Side-chain swaps in a nanobody against prostaglandin E synthase 3 like

This site on prostaglandin E synthase 3 like, from jawed vertebrates, posed a mixed chemical problem. Its strands exposed aromatic rings among arginines and lysines, so a binder had to contend with nonpolar surface and positive charge side by side. All structures described here, and all gains and losses in affinity, were computed rather than measured.

Target sequence: MARQHARTLWYDRPKYVFMEFCVEDSTDVHVLIEDHRIVFSCKNADGVELYNEIEFYAKVNSKDSQDKRSGRSITCFVRKWKEKVAWPRLTKEDIKAFELVPSAF

Starting nanobody: QVQLVESGGGLVQPGRSLRLSCAASGYTISNADMAWYRQAPGKQRELVASIYRKDFTEYADSVKGRFTISRDNGKNTVYLQMNSLKPEDTAVYYCNVDDDKYWGQGTQVTVSS

Here is the predicted structure of the unmutated complex.
Amino acid sequence: MARQHARTLWYDRPKYVFMEFCVEDSTDVHVLIEDHRIVFSCKNADGVELYNEIEFYAKVNSKDSQDKRSGRSITCFVRKWKEKVAWPRLTKEDIKAFELVPSAF
Amino acid sequence: QVQLVESGGGLVQPGRSLRLSCAASGYTISNADMAWYRQAPGKQRELVASIYRKDFTEYADSVKGRFTISRDNGKNTVYLQMNSLKPEDTAVYYCNVDDDKYWGQGTQVTVSS
């Protein structure tokens, strides 16, 4: 019953959190950014379904958030609701997820 | 030492175009958050356009559809293409790196008949 997760990079910036779902040649890509979570799904090049549901550390402004697709990944610009507040982690709960890779940028 | 040098300002008639450049040295801009701000006499400095990681962009409502921010990583330079200029665009335009970390000295843009 556990769905496979896409490997996810993230970067904390003063005004936004940048996210990258590392899936090459994806199909059926769906990205839903809500004020408290992001839901990502796709099929990878082998037709395997990937699904990530991530509850954010803090509120974001979903209406000012964006996503776009390339052949290498799906990237998301997630606008922080409260700017200049550092996120110690991407997620509301402190979870151990080897598919979540923090960045020091 | 980091330097940001703006250029491309000048005096132009309404409806004309200008392209501003911000050449950076001592700092690599390819993954930086770059922005153009402007300040008209007697007014507070305001955000005009930003470009973020992987070239995500945003614009002030007053310039949407007329201005385009871009960057050339090979030249370590950020641009502001300003089309359909209006007298209200008259200001000193400043280049900014990483949310107030470094600023240029500004370039004057004057739009008048």

Numbering ran sequentially along each chain, not by an antibody scheme. Initially, the binder's CDR2 loop covered the target's Y11, Y16, F18 and F77, while acidic binder residues paired with the target's R13, K15, R79 and K84. Every swap was made in the binder, starting from the incumbent, the best design up to that point.

The first design combined D33K and D99I, and predicted affinity fell sharply. Binder D33 had formed a salt bridge with target R13, and binder D99 with target K15 and K84. The variant could not be placed reliably, but removing these acids and bringing a lysine toward an arginine probably spoiled the charge match.

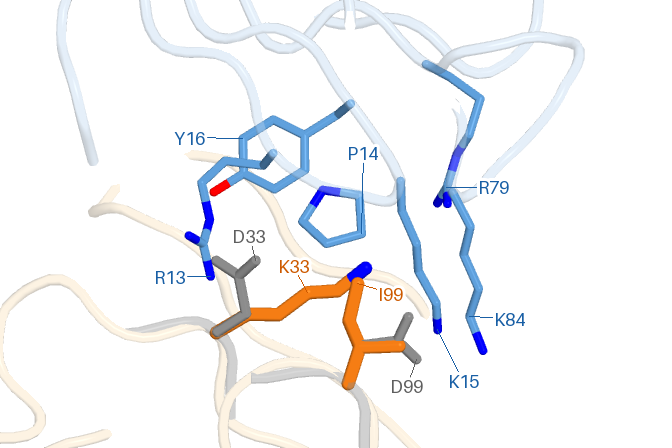
D33K and D99I are laid onto the incumbent's pose near target R13, K15, Y16 and K84, with old side chains gray, new ones orange and target residues blue. Each close-up shows one of several predicted models, with close polar atoms joined by dashes; the text counts only contacts that most of the models share.

D33E with R53Y was predicted to weaken binding. The longer E33 only grazed target R13 and P14, losing the aspartate's salt bridge and its hydrogen bond to target Y16. Binder Y53 left target Y11, lay against F18, T75 and V101, and hydrogen-bonded to E20. The pose shifted, and binder K54 traded target F18 and K68 for a salt bridge with E20. The new contacts apparently did not repay the losses.

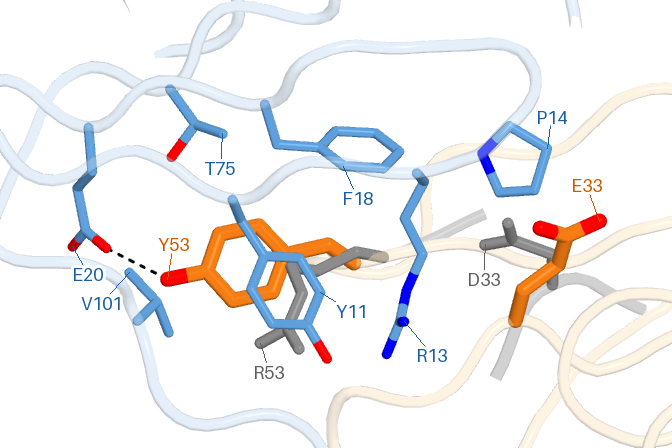
R53Y and D33E are shown with target Y11, R13, F18 and E20.

Together, D33W, R53V and F56W were expected to hurt greatly. Binder F56 had rested on target F18 and the strand segments Q66 to K68 and T75 to F77. No dependable pose emerged, so crowding by the tryptophans and loss of the acid at binder position 33 remained only possible explanations.

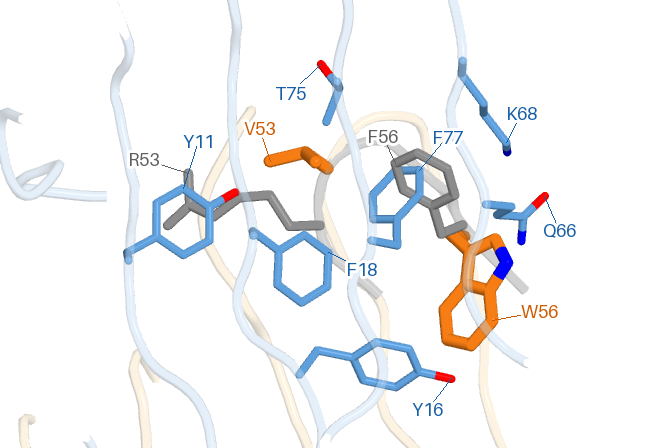
F56W and R53V appear beside target Y11, F18, K68 and F77.

With R53Y, D55H and F56V, predicted affinity decreased. Binder D55 had only brushed target K68, whereas R53 and F56 had both leaned on target F18. The new arrangement was uncertain, though valine would be unlikely to cover as much surface as a phenyl ring.

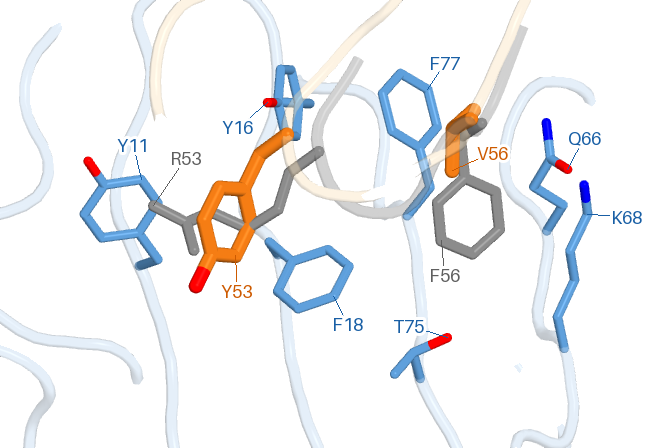
F56V and R53Y are drawn with target Y11, F18, Q66 and F77.

A design carrying R53I, K54I and F56E was predicted to diminish binding severely. All three original side chains had touched target F18, and their replacements could not be located with confidence. Putting a carboxylate against the target's aromatic rings may have cost more in lost hydration than the nearby positive charge could return.

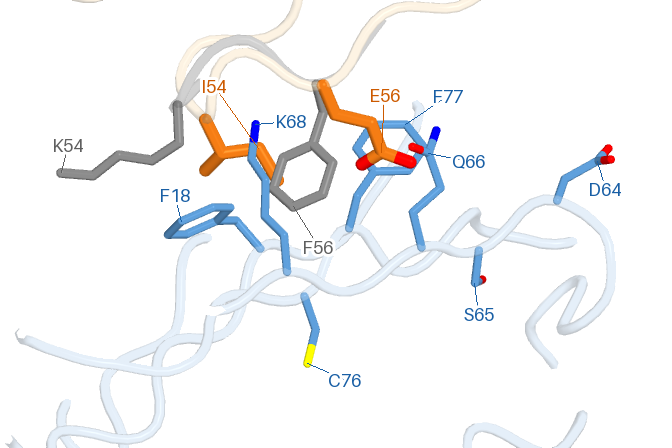
F56E and K54I are overlaid on the incumbent's pose near target F18, K68 and F77.

D33S, D55E and D98G brought a large fall in predicted affinity. Binder D33 and D98 had both paired with target R13, and neither serine nor glycine could supply their charge. The pose was unresolved, but an arginine left without acidic partners was a plausible cause.

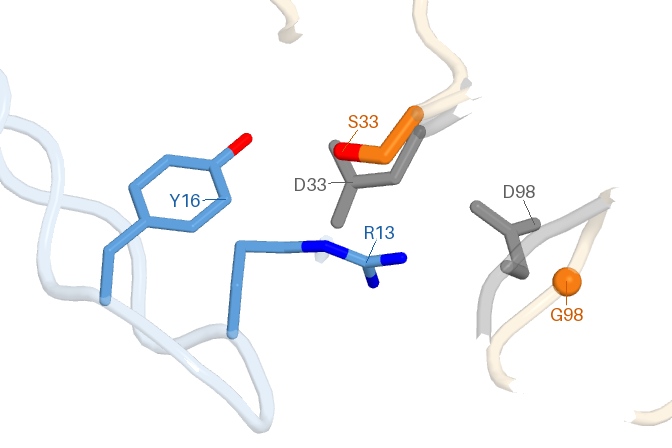
D33S and D98G are superimposed on the incumbent's pose beside target R13 and Y16.

Pairing D33I with E58Q was predicted to weaken binding greatly. The swaps neutralized the binder's partners for target R13 and R79, respectively, and left no trustworthy pose. Glutamine could still offer hydrogen bonds, but the loss of ion pairs on this basic surface probably mattered.

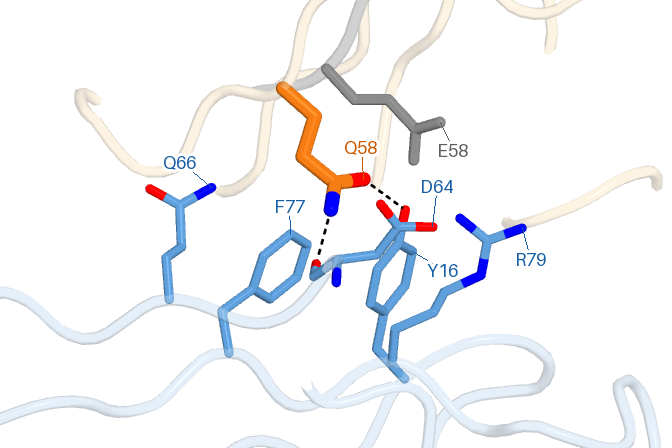
E58Q is shown among target Y16, Q66, F77 and R79.

After Y52E and K54P, predicted affinity decreased steeply. Binder Y52 had packed against target Y16 and F77, and binder K54 had made a backbone hydrogen bond with target K68. Glutamate removed the ring and proline may have distorted the loop, although the modelled complex was too uncertain to confirm this.

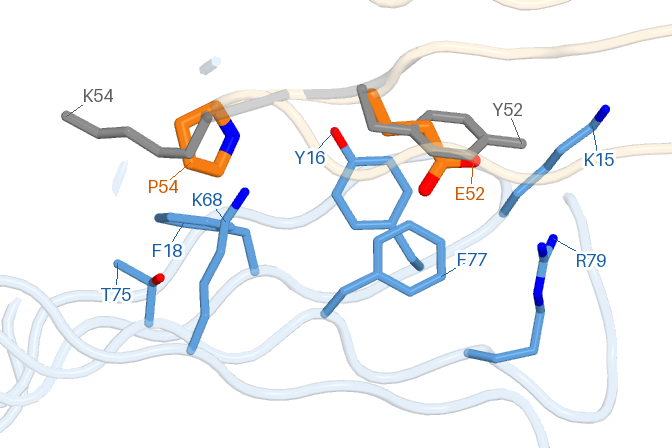
Y52E and K54P are laid onto the incumbent's pose near target Y16, F18, K68 and F77.

The combination of R53L, F56Y and D99L was predicted to strengthen binding, and it became the incumbent. Binder L53 kept the arginine's contacts with target Y11 and F18, added packing on R13 and Y16, and made a backbone hydrogen bond to Y16. Leucine plausibly suited this patch by offering nonpolar surface without another positive charge. Binder Y56 still lay on target F18 and F77, but now hydrogen-bonded to T75 and to the backbone of K68 and T75.

Binder L99 exchanged salt bridges for packing on target P14, K15 and K84. Elsewhere, binder N31 gained a backbone hydrogen bond to target R13, binder D98 lost its salt bridge to that arginine, and target K15 acquired a hydrogen bond from binder Y52 and a salt bridge from E58. No single swap could be credited, and all three were carried forward.

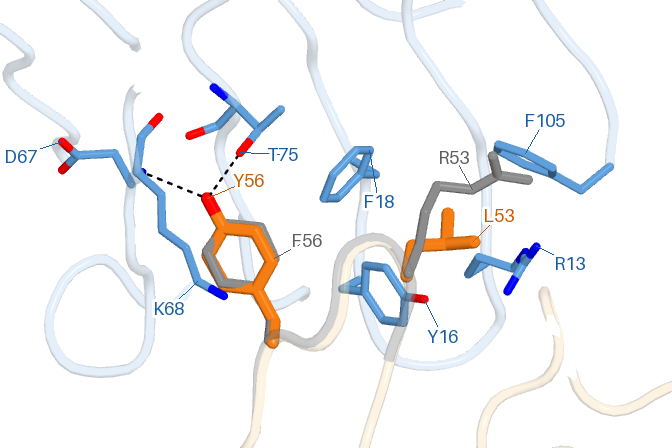
F56Y and R53L appear with target R13, Y16, F18, K68 and T75.

Against this incumbent, L53F with Y56E was expected to hurt badly. Binder L53 had nestled among target Y11, Y16 and F18, where phenylalanine may have been too bulky, and glutamate again removed the ring at binder position 56. Without a reliable pose, both explanations were tentative.

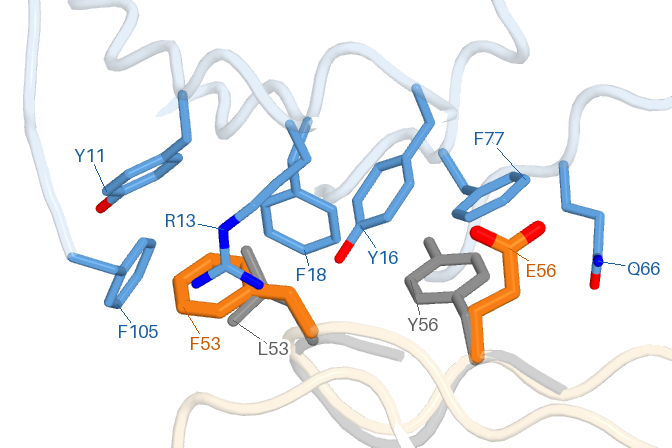
Y56E and L53F are overlaid on the incumbent's pose near target Y11, Y16, F18 and F77.

Predicted affinity fell far with L53I, E58L and L99H. Binder I53 still packed on the target's aromatic rings but lacked the backbone hydrogen bond to target Y16. Binder L58 gave up the salt bridges to target K15 and R79 for glancing contact, and binder H99 no longer reached target K84. Hydrogen bonds from binder Y52 to target K15 and from binder Y56 to the target backbone also vanished, suggesting that nonpolar packing could not replace the polar network.

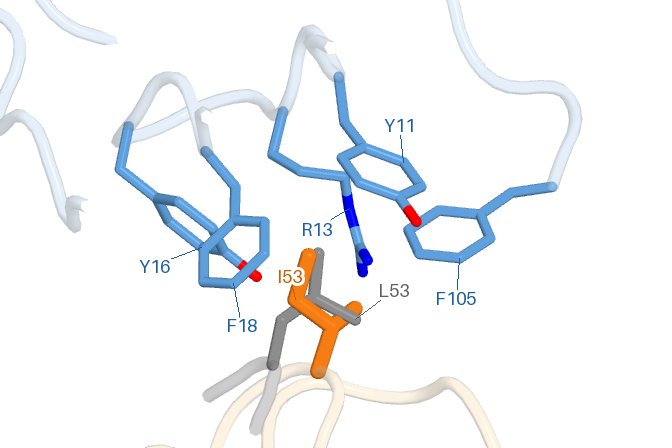
L53I is drawn among target Y11, R13, Y16, F18 and F105.

D33Y, Y52S and D100S were predicted to diminish binding strongly. Binder D100 had scarcely met target K84, but binder D33 and Y52 had both packed on target Y16 and made polar contacts with R13 and K15, respectively. Those losses seemed the likelier cause, though the variant's placement was doubtful.

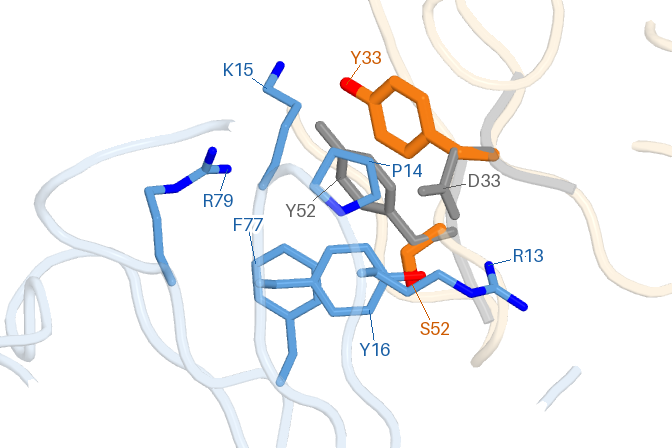
D33Y and Y52S are superimposed on the incumbent's pose beside target R13, K15, Y16 and F77.

For D33E, Y56F and L99A, predicted affinity decreased markedly. Binder E33 hydrogen-bonded to the backbone of target K15 but again lacked the salt bridge to R13, suggesting that reach mattered as well as charge. Without a hydroxyl, binder F56 lost the hydrogen bonds to target K68 and T75, and the small binder A99 lost touch with target K15. New contacts, including binder K54 with target E20, evidently did not compensate.

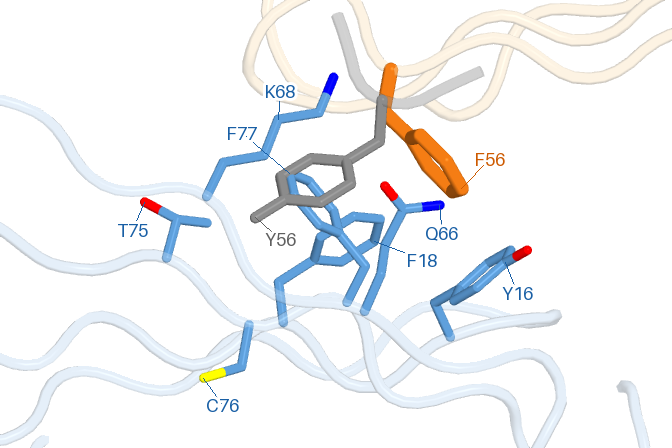
Y56F is shown with target Y16, Q66, K68, T75 and F77.

A32T, Y52L and E58D were together predicted to weaken binding substantially. Binder A32 had made only marginal contact with target R13. The pose was indeterminate, but leucine could not reproduce the hydrogen bond from binder Y52 to target K15, and the shorter acid may have fallen short of target K15 and R79.

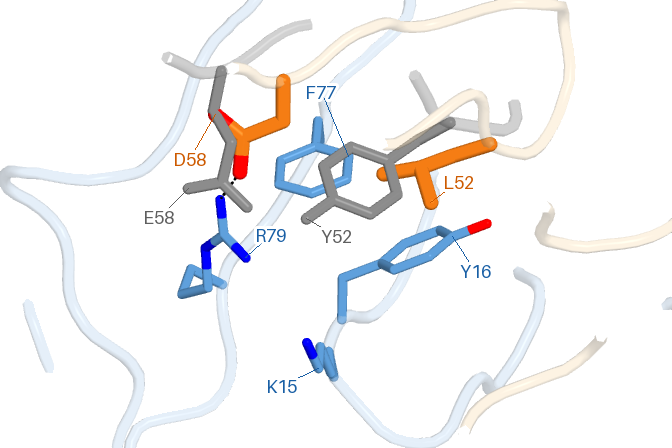
Y52L and E58D appear beside target K15, Y16, F77 and R79.

The design with N31Q, Y52R and Y56F was expected to hurt considerably. It put a positive charge where binder Y52 had met target K15 and removed the hydroxyl directed at target K68 and T75. Repulsion and lost hydrogen bonds were reasonable inferences, but no credible pose was available to check them.

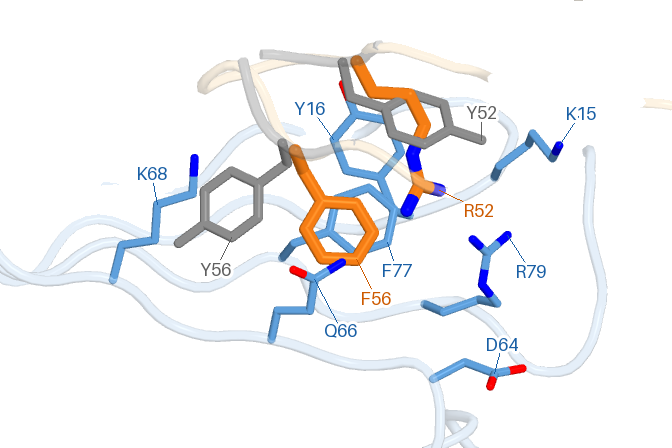
Y56F and Y52R are laid onto the incumbent's pose near target K15, Y16, K68 and F77.

With D33N and Y52D, predicted affinity fell sharply. Asparagine preserved the shape of binder D33 but not its charge opposite target R13, while aspartate removed the ring that had covered target Y16 and F77. The new contacts were uncertain, but simply relocating an acid within the binder did not appear sufficient.

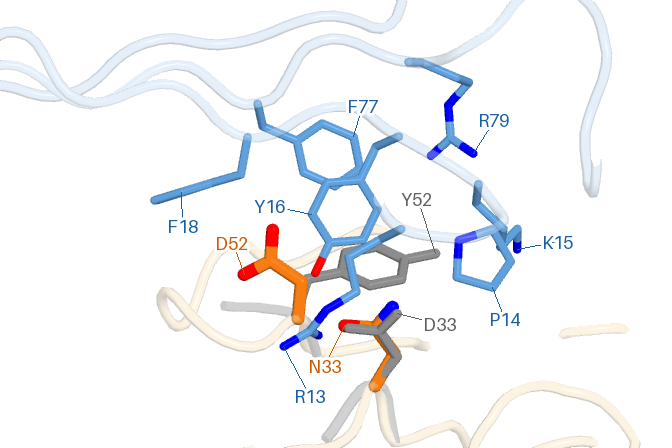
D33N and Y52D are overlaid on the incumbent's pose beside target R13, K15, Y16 and F77.

K54G with L99D was predicted to boost binding, and both swaps passed into a new incumbent. Binder G54 gave up packing on target F18 but kept the backbone hydrogen bond to K68. The restored binder D99 traded packing for a salt bridge with target K84. Binder Y56 gained contact with target C76, while binder Y52 and E58 lost their polar links to target K15. A less positive binder or a more accommodating loop could have explained the gain, but the swaps were not tested separately.

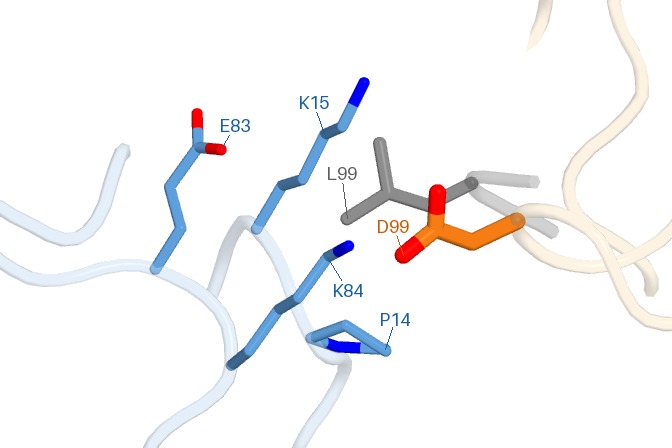
L99D is drawn with target P14, K15, E83 and K84.

N31S with D33R produced a large decrease in predicted affinity. Binder N31 had made a backbone hydrogen bond to target R13, which serine might have retained. Arginine at binder position 33, however, replaced the acid facing that same residue, so repulsion seemed likely, although the variant had no dependable pose.

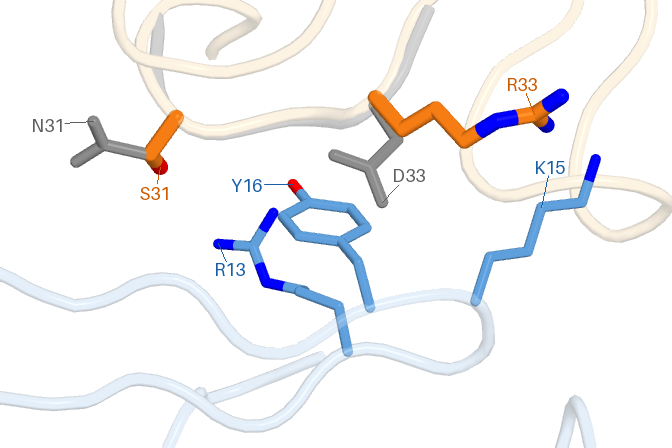
D33R and N31S are superimposed on the incumbent's pose near target R13, K15 and Y16.

The best design overall was the incumbent produced by K54G and L99D. Because position 99 had reverted, it differed from the start only by R53L, K54G and F56Y. Its predicted affinity was far higher than that of the starting nanobody, and its interface was modelled with moderate confidence.

Final nanobody: QVQLVESGGGLVQPGRSLRLSCAASGYTISNADMAWYRQAPGKQRELVASIYLGDYTEYADSVKGRFTISRDNGKNTVYLQMNSLKPEDTAVYYCNVDDDKYWGQGTQVTVSS

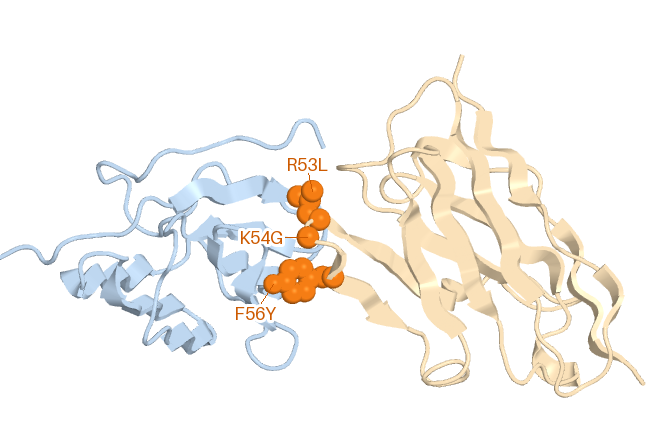
The whole final complex is shown with the target pale blue, the binder pale orange and the side chains that differ from the start as orange spheres.

The predictions favored a binder that covered the target's aromatic patch with CDR2: tyrosine at 52 against target Y16 and F77, leucine at 53 among target Y11, Y16 and F18, and tyrosine at 56, combining ring packing with hydrogen bonds to target K68 and T75. Binder positions 31 and 54 contributed backbone hydrogen bonds, and glycine sufficed at 54. Around this core they favored acids, with binder D33 facing target R13, E58 facing target R79 and D99 facing target K84, although position 99 also accommodated leucine.

Since swaps always came in groups, the features to avoid were inferred from recurring patterns. The predictions disfavored every design that replaced binder D33, Y52 or E58, even when one acid was exchanged for the other. They also ran against aromatic or beta-branched residues at binder position 53, and against removing the ring, or the hydroxyl once gained, at position 56.